Researcher: The target is a Uma2 family endonuclease from Austwickia sp.

Target sequence: MTAAPVRCLSIDEFFAEYSDREGERWELVAGVPVMSPTESPTNRATAFTIGFHLRCQLGTEYHFEPDSDVFLPPTRGRDTVRIPDLLVRRRVAGVRPEHGDRSEVVLVVEVVSPGSVRTDRVTKRREYAAARIPNYLIVDVRHETPTLTLYDTLVEPTNAGDAAATTYPHYADPTGDGTSVTLRIDGHAITLTATDLANAL

Starting nanobody sequence: EVQLVESGGGLVQPGGSLRLSCTASGMILGLYENGWYRQAPGNQRELAATIDIFGFIKYADSVKGRFTISRDKNTVYLQMNSLKPEDTAVYYCHLYNPSRFWGYGDYWGQGTQVTVSS

Structure prediction before any mutation:
Amino acid sequence: MTAAPVRCLSIDEFFAEYSDREGERWELVAGVPVMSPTESPTNRATAFTIGFHLRCQLGTEYHFEPDSDVFLPPTRGRDTVRIPDLLVRRRVAGVRPEHGDRSEVVLVVEVVSPGSVRTDRVTKRREYAAARIPNYLIVDVRHETPTLTLYDTLVEPTNAGDAAATTYPHYADPTGDGTSVTLRIDGHAITLTATDLANAL
Amino acid sequence: EVQLVESGGGLVQPGGSLRLSCTASGMILGLYENGWYRQAPGNQRELAATIDIFGFIKYADSVKGRFTISRDKNTVYLQMNSLKPEDTAVYYCHLYNPSRFWGYGDYWGQGTQVTVSS
């Protein structure tokens, strides 16, 4: 018996094999299934606390979706599916978006877990920008004082480079010192502070 | 298997009241957005009322002040007062949680007819 060739999965193949694995949390990263870290109670509470705060400010015209799939643009033709800790999307009158749809997403939140820092700050920063998600928030609660990193400025390619390569935007570097961020969503301005988050946890 | 069972529809005169019920045995309703939608003949299905995962309630403008959504252990209710002919529709219960990991579901009831006519 010889080893089968390793190949990338499509989204359909990924869900056929990985969606019903109880107790396991799988993402698809450029065609390769990757197990996500086990969600801690603190990370879940943090995501929910942020969601509640945002809901109070944004009102009823948005869906707040903890642990919901989002389908991202392919990397070199290979599919990616992420499960952000919180996903916020515009509510379209009377219609639920299809599974994994990204067209109305206004914010993705990732809460840092041990071993995820590079993935959150490098890989997902690139992936969410390519998806043109206008706001990407990284929240780190591993230390006494939480830190907040907001990517909210998409920069379109100005040097197209190789025409066969990606033309995806990137996020400009964030400003500030990690103690406060202001989200701007459809004309709403919402301030989150590390102190308020720490007090609510 | 999850089943949503709606009841409480019927024929009522304008100005009357009905209370719709949607029973969702074996489910924790707080993990879901709980909703009532309606569809009149020839129209698209539209939202009437929801309770989101945080407990906040939204009503469509057309029913605000007349309809009240509520829930108990395993039942979602829609109290409909001051009914008008334009409220005539099939009313659907909807439970929605997009997360695959804790309570995924996009469940619709079979619908219950509400008819408001003299």

Modeller: Every structure and binding effect discussed here is predicted by computation, not measured.

Researcher: What does I53M/F101Y do to the nanobody?

Modeller: In CDR2, I53 rests against target P66; in CDR3, F101 meets target R25 and I83. The predicted effect is strongly positive, making this variant the reference for comparison. M53 keeps P66 and adds target F48 and F64, while Y101 shifts to target R21 and E22. Binder Y96 gains a hydrogen bond to target E65. Fuller hydrophobic packing may help, but neither mutation is isolated.

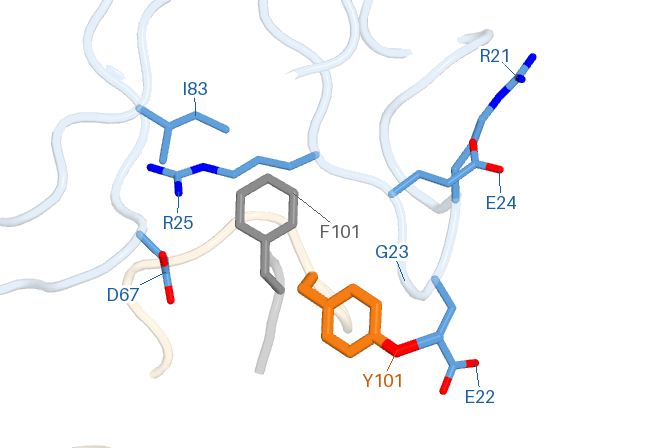
F101Y near target R21, E22, R25 and I83, with the old side chain gray, the new one orange and target residues blue. In every panel, a dashed line is a polar contact in that particular model; the description keeps to bonds found in a majority of the models.

Researcher: From there, what about M53S/F54Y?

Modeller: M53 covers target F48, F64 and P66, and F54 nestles among target F48, G51, F52, R55 and F64. A large negative effect is predicted, with no reliable binding pose. Both mutations add polarity, which probably suits this largely hydrophobic patch poorly.

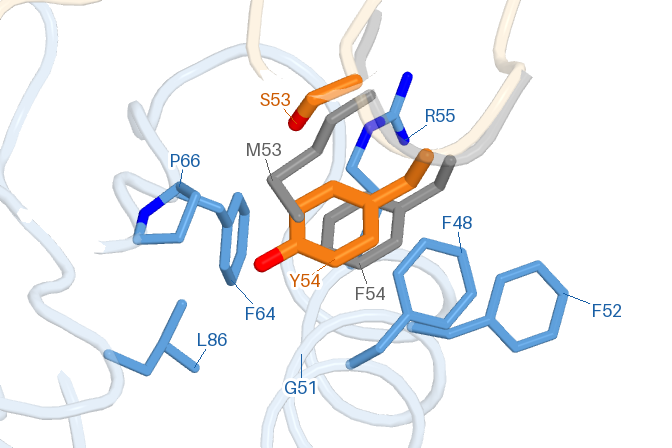
M53S/F54Y overlaid on the reference pose, near target F48, F52, F64 and P66.

Researcher: And S99D/Y101W?

Modeller: S99 grazes target D67, and Y101 lies against target R21 and E22. The predicted effect is sharply negative, and the binder's placement becomes uncertain. Aspartate might be repelled by D67, or tryptophan might be too bulky.

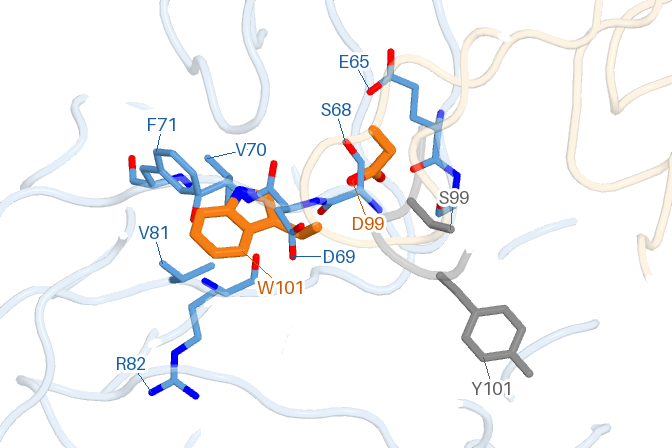
S99D/Y101W overlaid on the reference pose, near target E65, S68, D69 and V81.

Researcher: How does M53L/P98F fare?

Modeller: M53 touches target F48, F64 and P66, while P98 touches target E65. Here the predicted effect is positive, and both mutations enter the reference. L53 retains F64 and P66. F98 spans E65 and P66, and its backbone hydrogen-bonds to target S68. Binder E33 and Y96 also pick up target H63. The aromatic ring may seat CDR3 better, though leucine could contribute too.

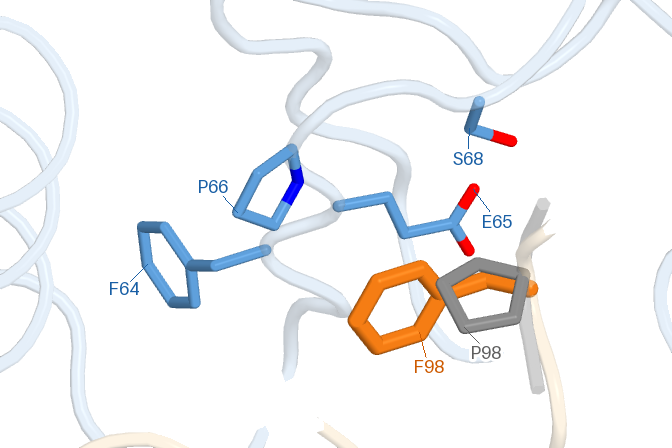
P98F beside target F64, E65, P66 and S68.

Researcher: What happens with F54W/F56M?

Modeller: F54 occupies the target's phenylalanine-rich patch, and F56 leans on target helix residues F52, R55 and C56. The pair has a strongly negative predicted effect. W54 keeps the same neighbours and hydrogen-bonds to the target F48 backbone, but M56 loses F52 and binder L53 loses target F64. The added bond apparently cannot offset disturbed packing.

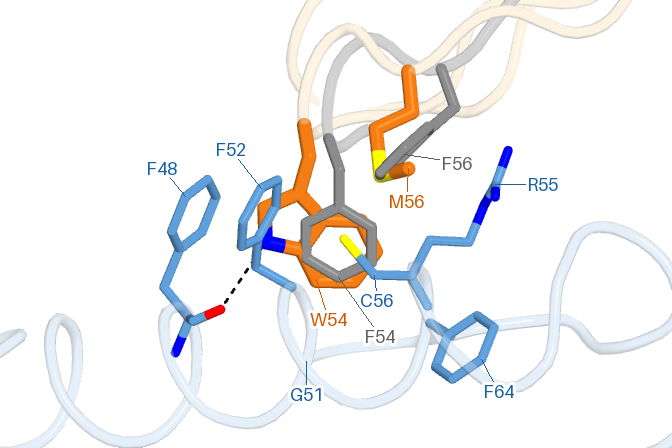
F54W/F56M against target F48, F52, R55, C56 and F64.

Researcher: What about F56D/R100Y?

Modeller: F56 lies along that helix. R100 forms a salt bridge with target D69, hydrogen-bonds to the target W26 backbone and contacts target F14, F15 and I83. The predicted effect is very negative, leaving no dependable pose. Losing the ring at 56, the charge pair at 100, or both could explain it.

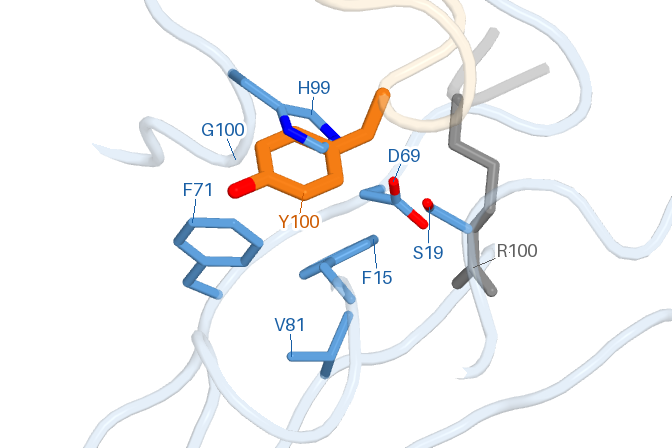
R100Y overlaid on the reference pose, near target F15, D69 and F71.

Researcher: And W102L/Y104F?

Modeller: W102 only brushes target E22. Y104 lies across target P97, E98 and H99, hydrogen-bonding to the P97 backbone. A positive effect is predicted, so this becomes the reference. L102 skims target D20, and F104 keeps its packing without the hydrogen bond. Binder Y101 also loses a bond to the target E24 backbone. These contacts do not explain the gain.

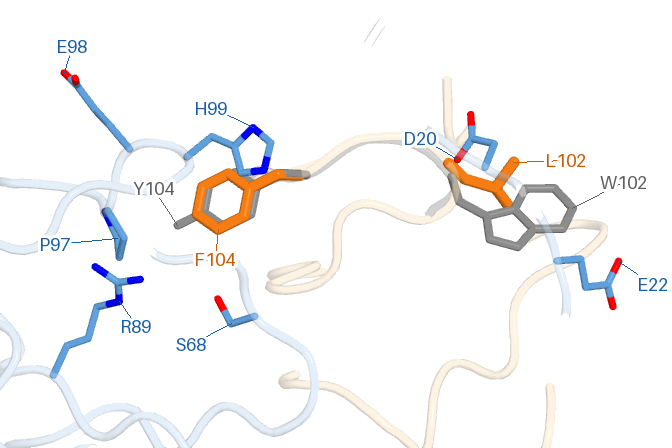
W102L/Y104F near target D20, E22, P97, E98 and H99.

Researcher: What does F56L/L102R do?

Modeller: F56 now contacts target F52 and R55, while L102 hardly reaches target D20. The predicted effect is negative. L56 keeps both neighbours, and R102 forms a salt bridge with target E22, but binder R100 loses target I83. Leucine may cover the helix less well than a flat ring, outweighing the new charge pair.

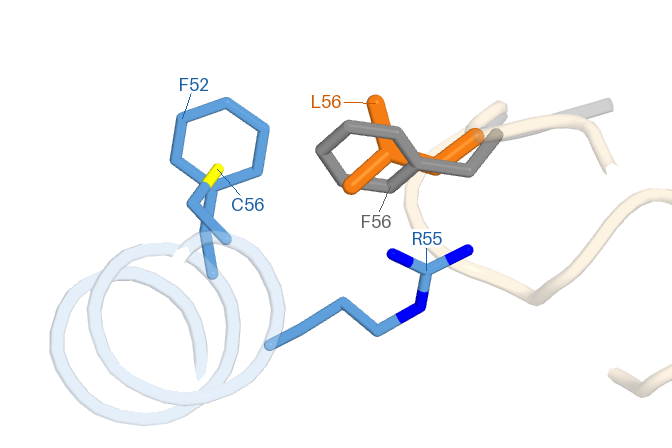
F56L beside target F52, R55 and C56.

Researcher: How about F56Y/G103K?

Modeller: F56 sits on target F52 and R55; G103 has no lasting target contact. The prediction is a large negative effect. Y56 leaves F52 and lies against target R55, C56, G59 and T60, while K103 finds no steady partner. The hydroxyl may displace the ring, or CDR3 may need glycine's flexibility.

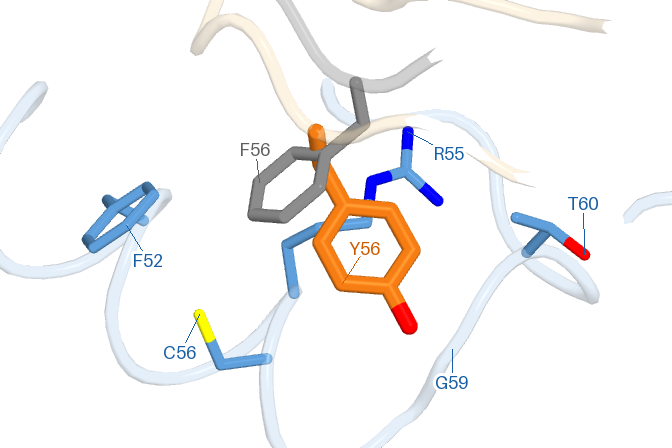
F56Y among target F52, R55, C56, G59 and T60.

Researcher: And F54Y/F98P?

Modeller: F54 fills the aromatic patch, and F98 engages target E65, P66 and S68. Together the mutations have a strongly negative predicted effect. Y54 keeps the same neighbours, but P98 loses P66 and the backbone bond to S68, and binder Y96 loses its bond to E65. Proline lacks an amide hydrogen and may reshape the loop, though burying tyrosine's hydroxyl could also be costly.

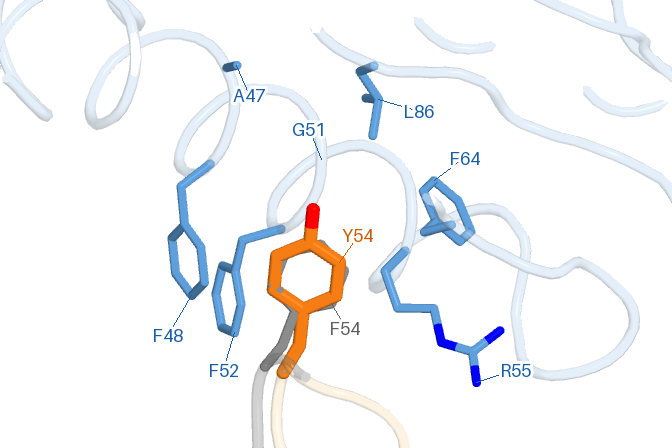
F54Y among target F48, G51, F52, R55 and F64.

Researcher: What comes of Y101R/G103Y?

Modeller: Y101 now only grazes target D20 and E22, and G103 has no regular partner. The predicted effect is heavily negative. R101 just brushes target S19 and D20, and Y103 makes no stable contact. Binder L53 loses target F64, and binder R100 loses its packing against target D69. As with G103K, replacing glycine might distort the loop, but neither variant changes it alone.

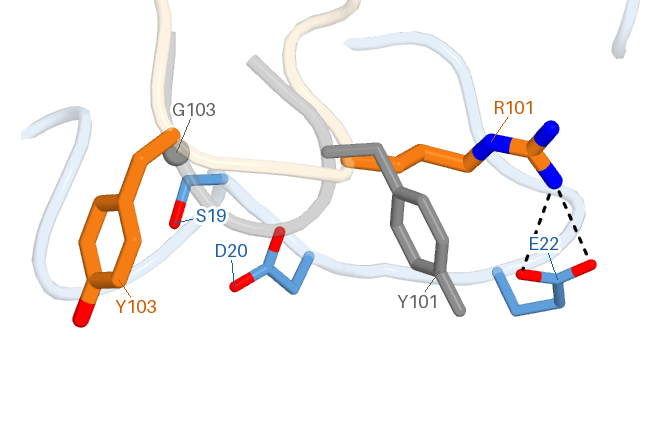
Y101R/G103Y with target S19, D20 and E22.

Researcher: What about F54D/Y101V?

Modeller: F54 is surrounded by target F48, F52 and F64, whereas Y101 scarcely meets the target. The effect is predicted to be very negative, and no convincing pose emerges. Putting a charge among those rings is the likelier cause.

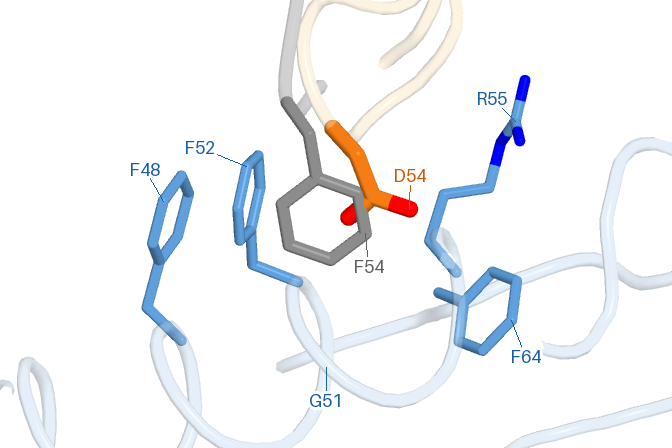
F54D overlaid on the reference pose, among target F48, F52, R55 and F64.

Researcher: And D52W/D106Q?

Modeller: Binder D52 and D106 form salt bridges with target R55 and R96, respectively. Replacing them has a large negative predicted effect, without a trustworthy pose. Both charge pairs are removed, suggesting that at least one matters, although tryptophan's bulk could also interfere.

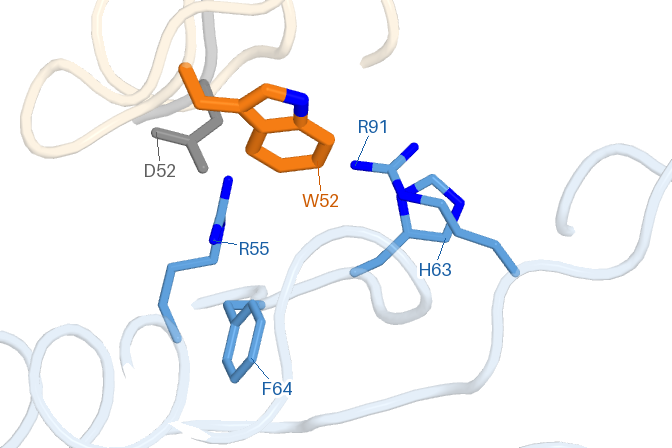
D52W overlaid on the reference pose, near target R55, H63, F64 and R91.

Researcher: How does E33D/F104T compare?

Modeller: E33, in CDR1, hydrogen-bonds to target H63 and pairs with target R91. F104 covers target P97, E98 and H99. The predicted effect is strongly negative. D33 only skims its former partners, T104 makes merely glancing contacts, and binder F98 loses its bond to target S68. Both replacements are probably too short, even though aspartate preserves the charge.

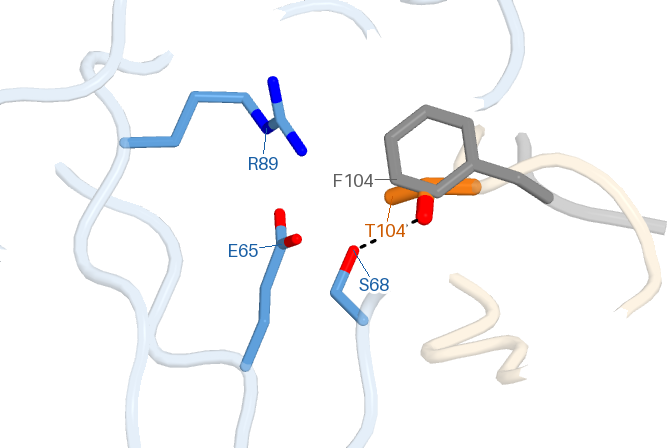
F104T near target E65, S68 and R89, with the reference binder overlaid on the new pose.

Researcher: What does F54Y/R100S give?

Modeller: F54 sits in the aromatic patch, while R100 links to target D69 and W26 beside F14, F15 and I83. A sharply negative effect is predicted, and the pose is unresolved. Serine has neither arginine's reach nor its charge, a plausible cause, but every variant containing F54Y also fares poorly.

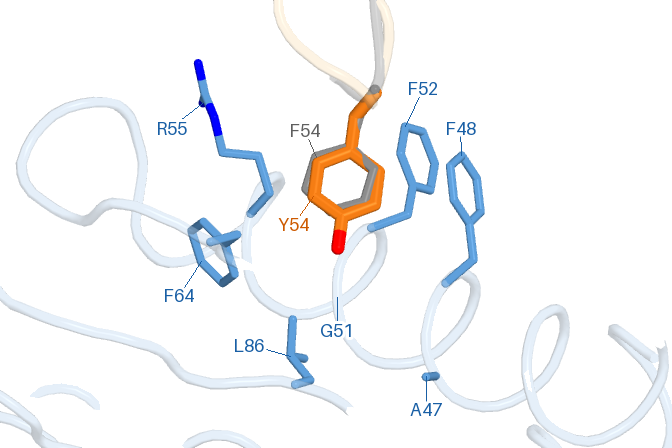
F54Y with target F48, G51, F52, R55 and F64.

Researcher: And F56R/L102G?

Modeller: F56 rests on target F52 and R55, and L102 lightly touches target D20. The predicted effect is large and negative, with no reliable placement. Arginine may be repelled by R55, and glycine may loosen CDR3.

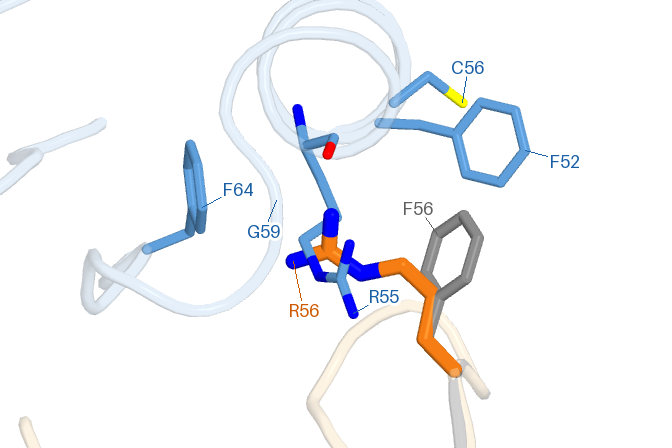
F56R overlaid on the reference pose, near target F52, R55 and C56.

Researcher: Which design is best overall?

Modeller: The reference carrying I53L/P98F/F101Y/W102L/Y104F, whose predicted effect relative to the start is strongly positive and whose interface is modelled with confidence.

Its sequence: EVQLVESGGGLVQPGGSLRLSCTASGMILGLYENGWYRQAPGNQRELAATIDLFGFIKYADSVKGRFTISRDKNTVYLQMNSLKPEDTAVYYCHLYNFSRYLGFGDYWGQGTQVTVSS

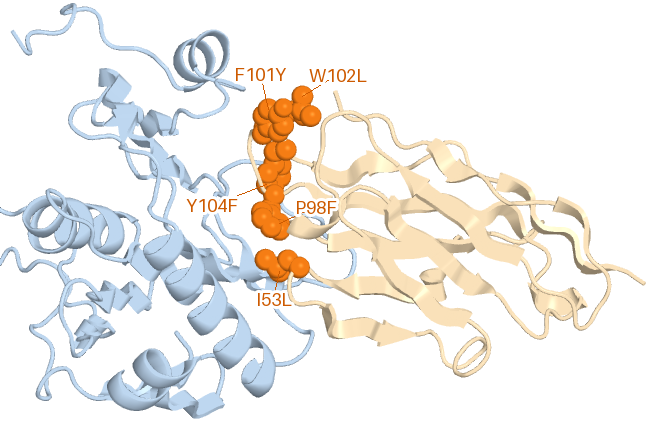
The final complex, with the target pale blue, the binder pale orange and side chains that differ from the start as orange spheres.

Researcher: What does this target want from a binder?

Modeller: The predictions favor a hydrophobic CDR2, with L53, F54 and F56 covering target F48, F52, F64 and P66. In CDR3 they favor aromatics: Y96 and F98 around target E65, and F104 over target P97 to H99. They also favor complementary charges with enough reach: binder E33, D52 and D106 opposite target R91, R55 and R96, respectively, and binder R100 opposite target D69.

They disfavor variants that replace phenylalanine at binder 54 or 56, even with another aromatic, that shorten or remove those charged side chains, or that replace G103. Binder positions 101 and 102 make little contact in the final design, and an added hydrogen bond or salt bridge does not guarantee a predicted gain. Because the mutations come in pairs, each single-position preference remains an inference.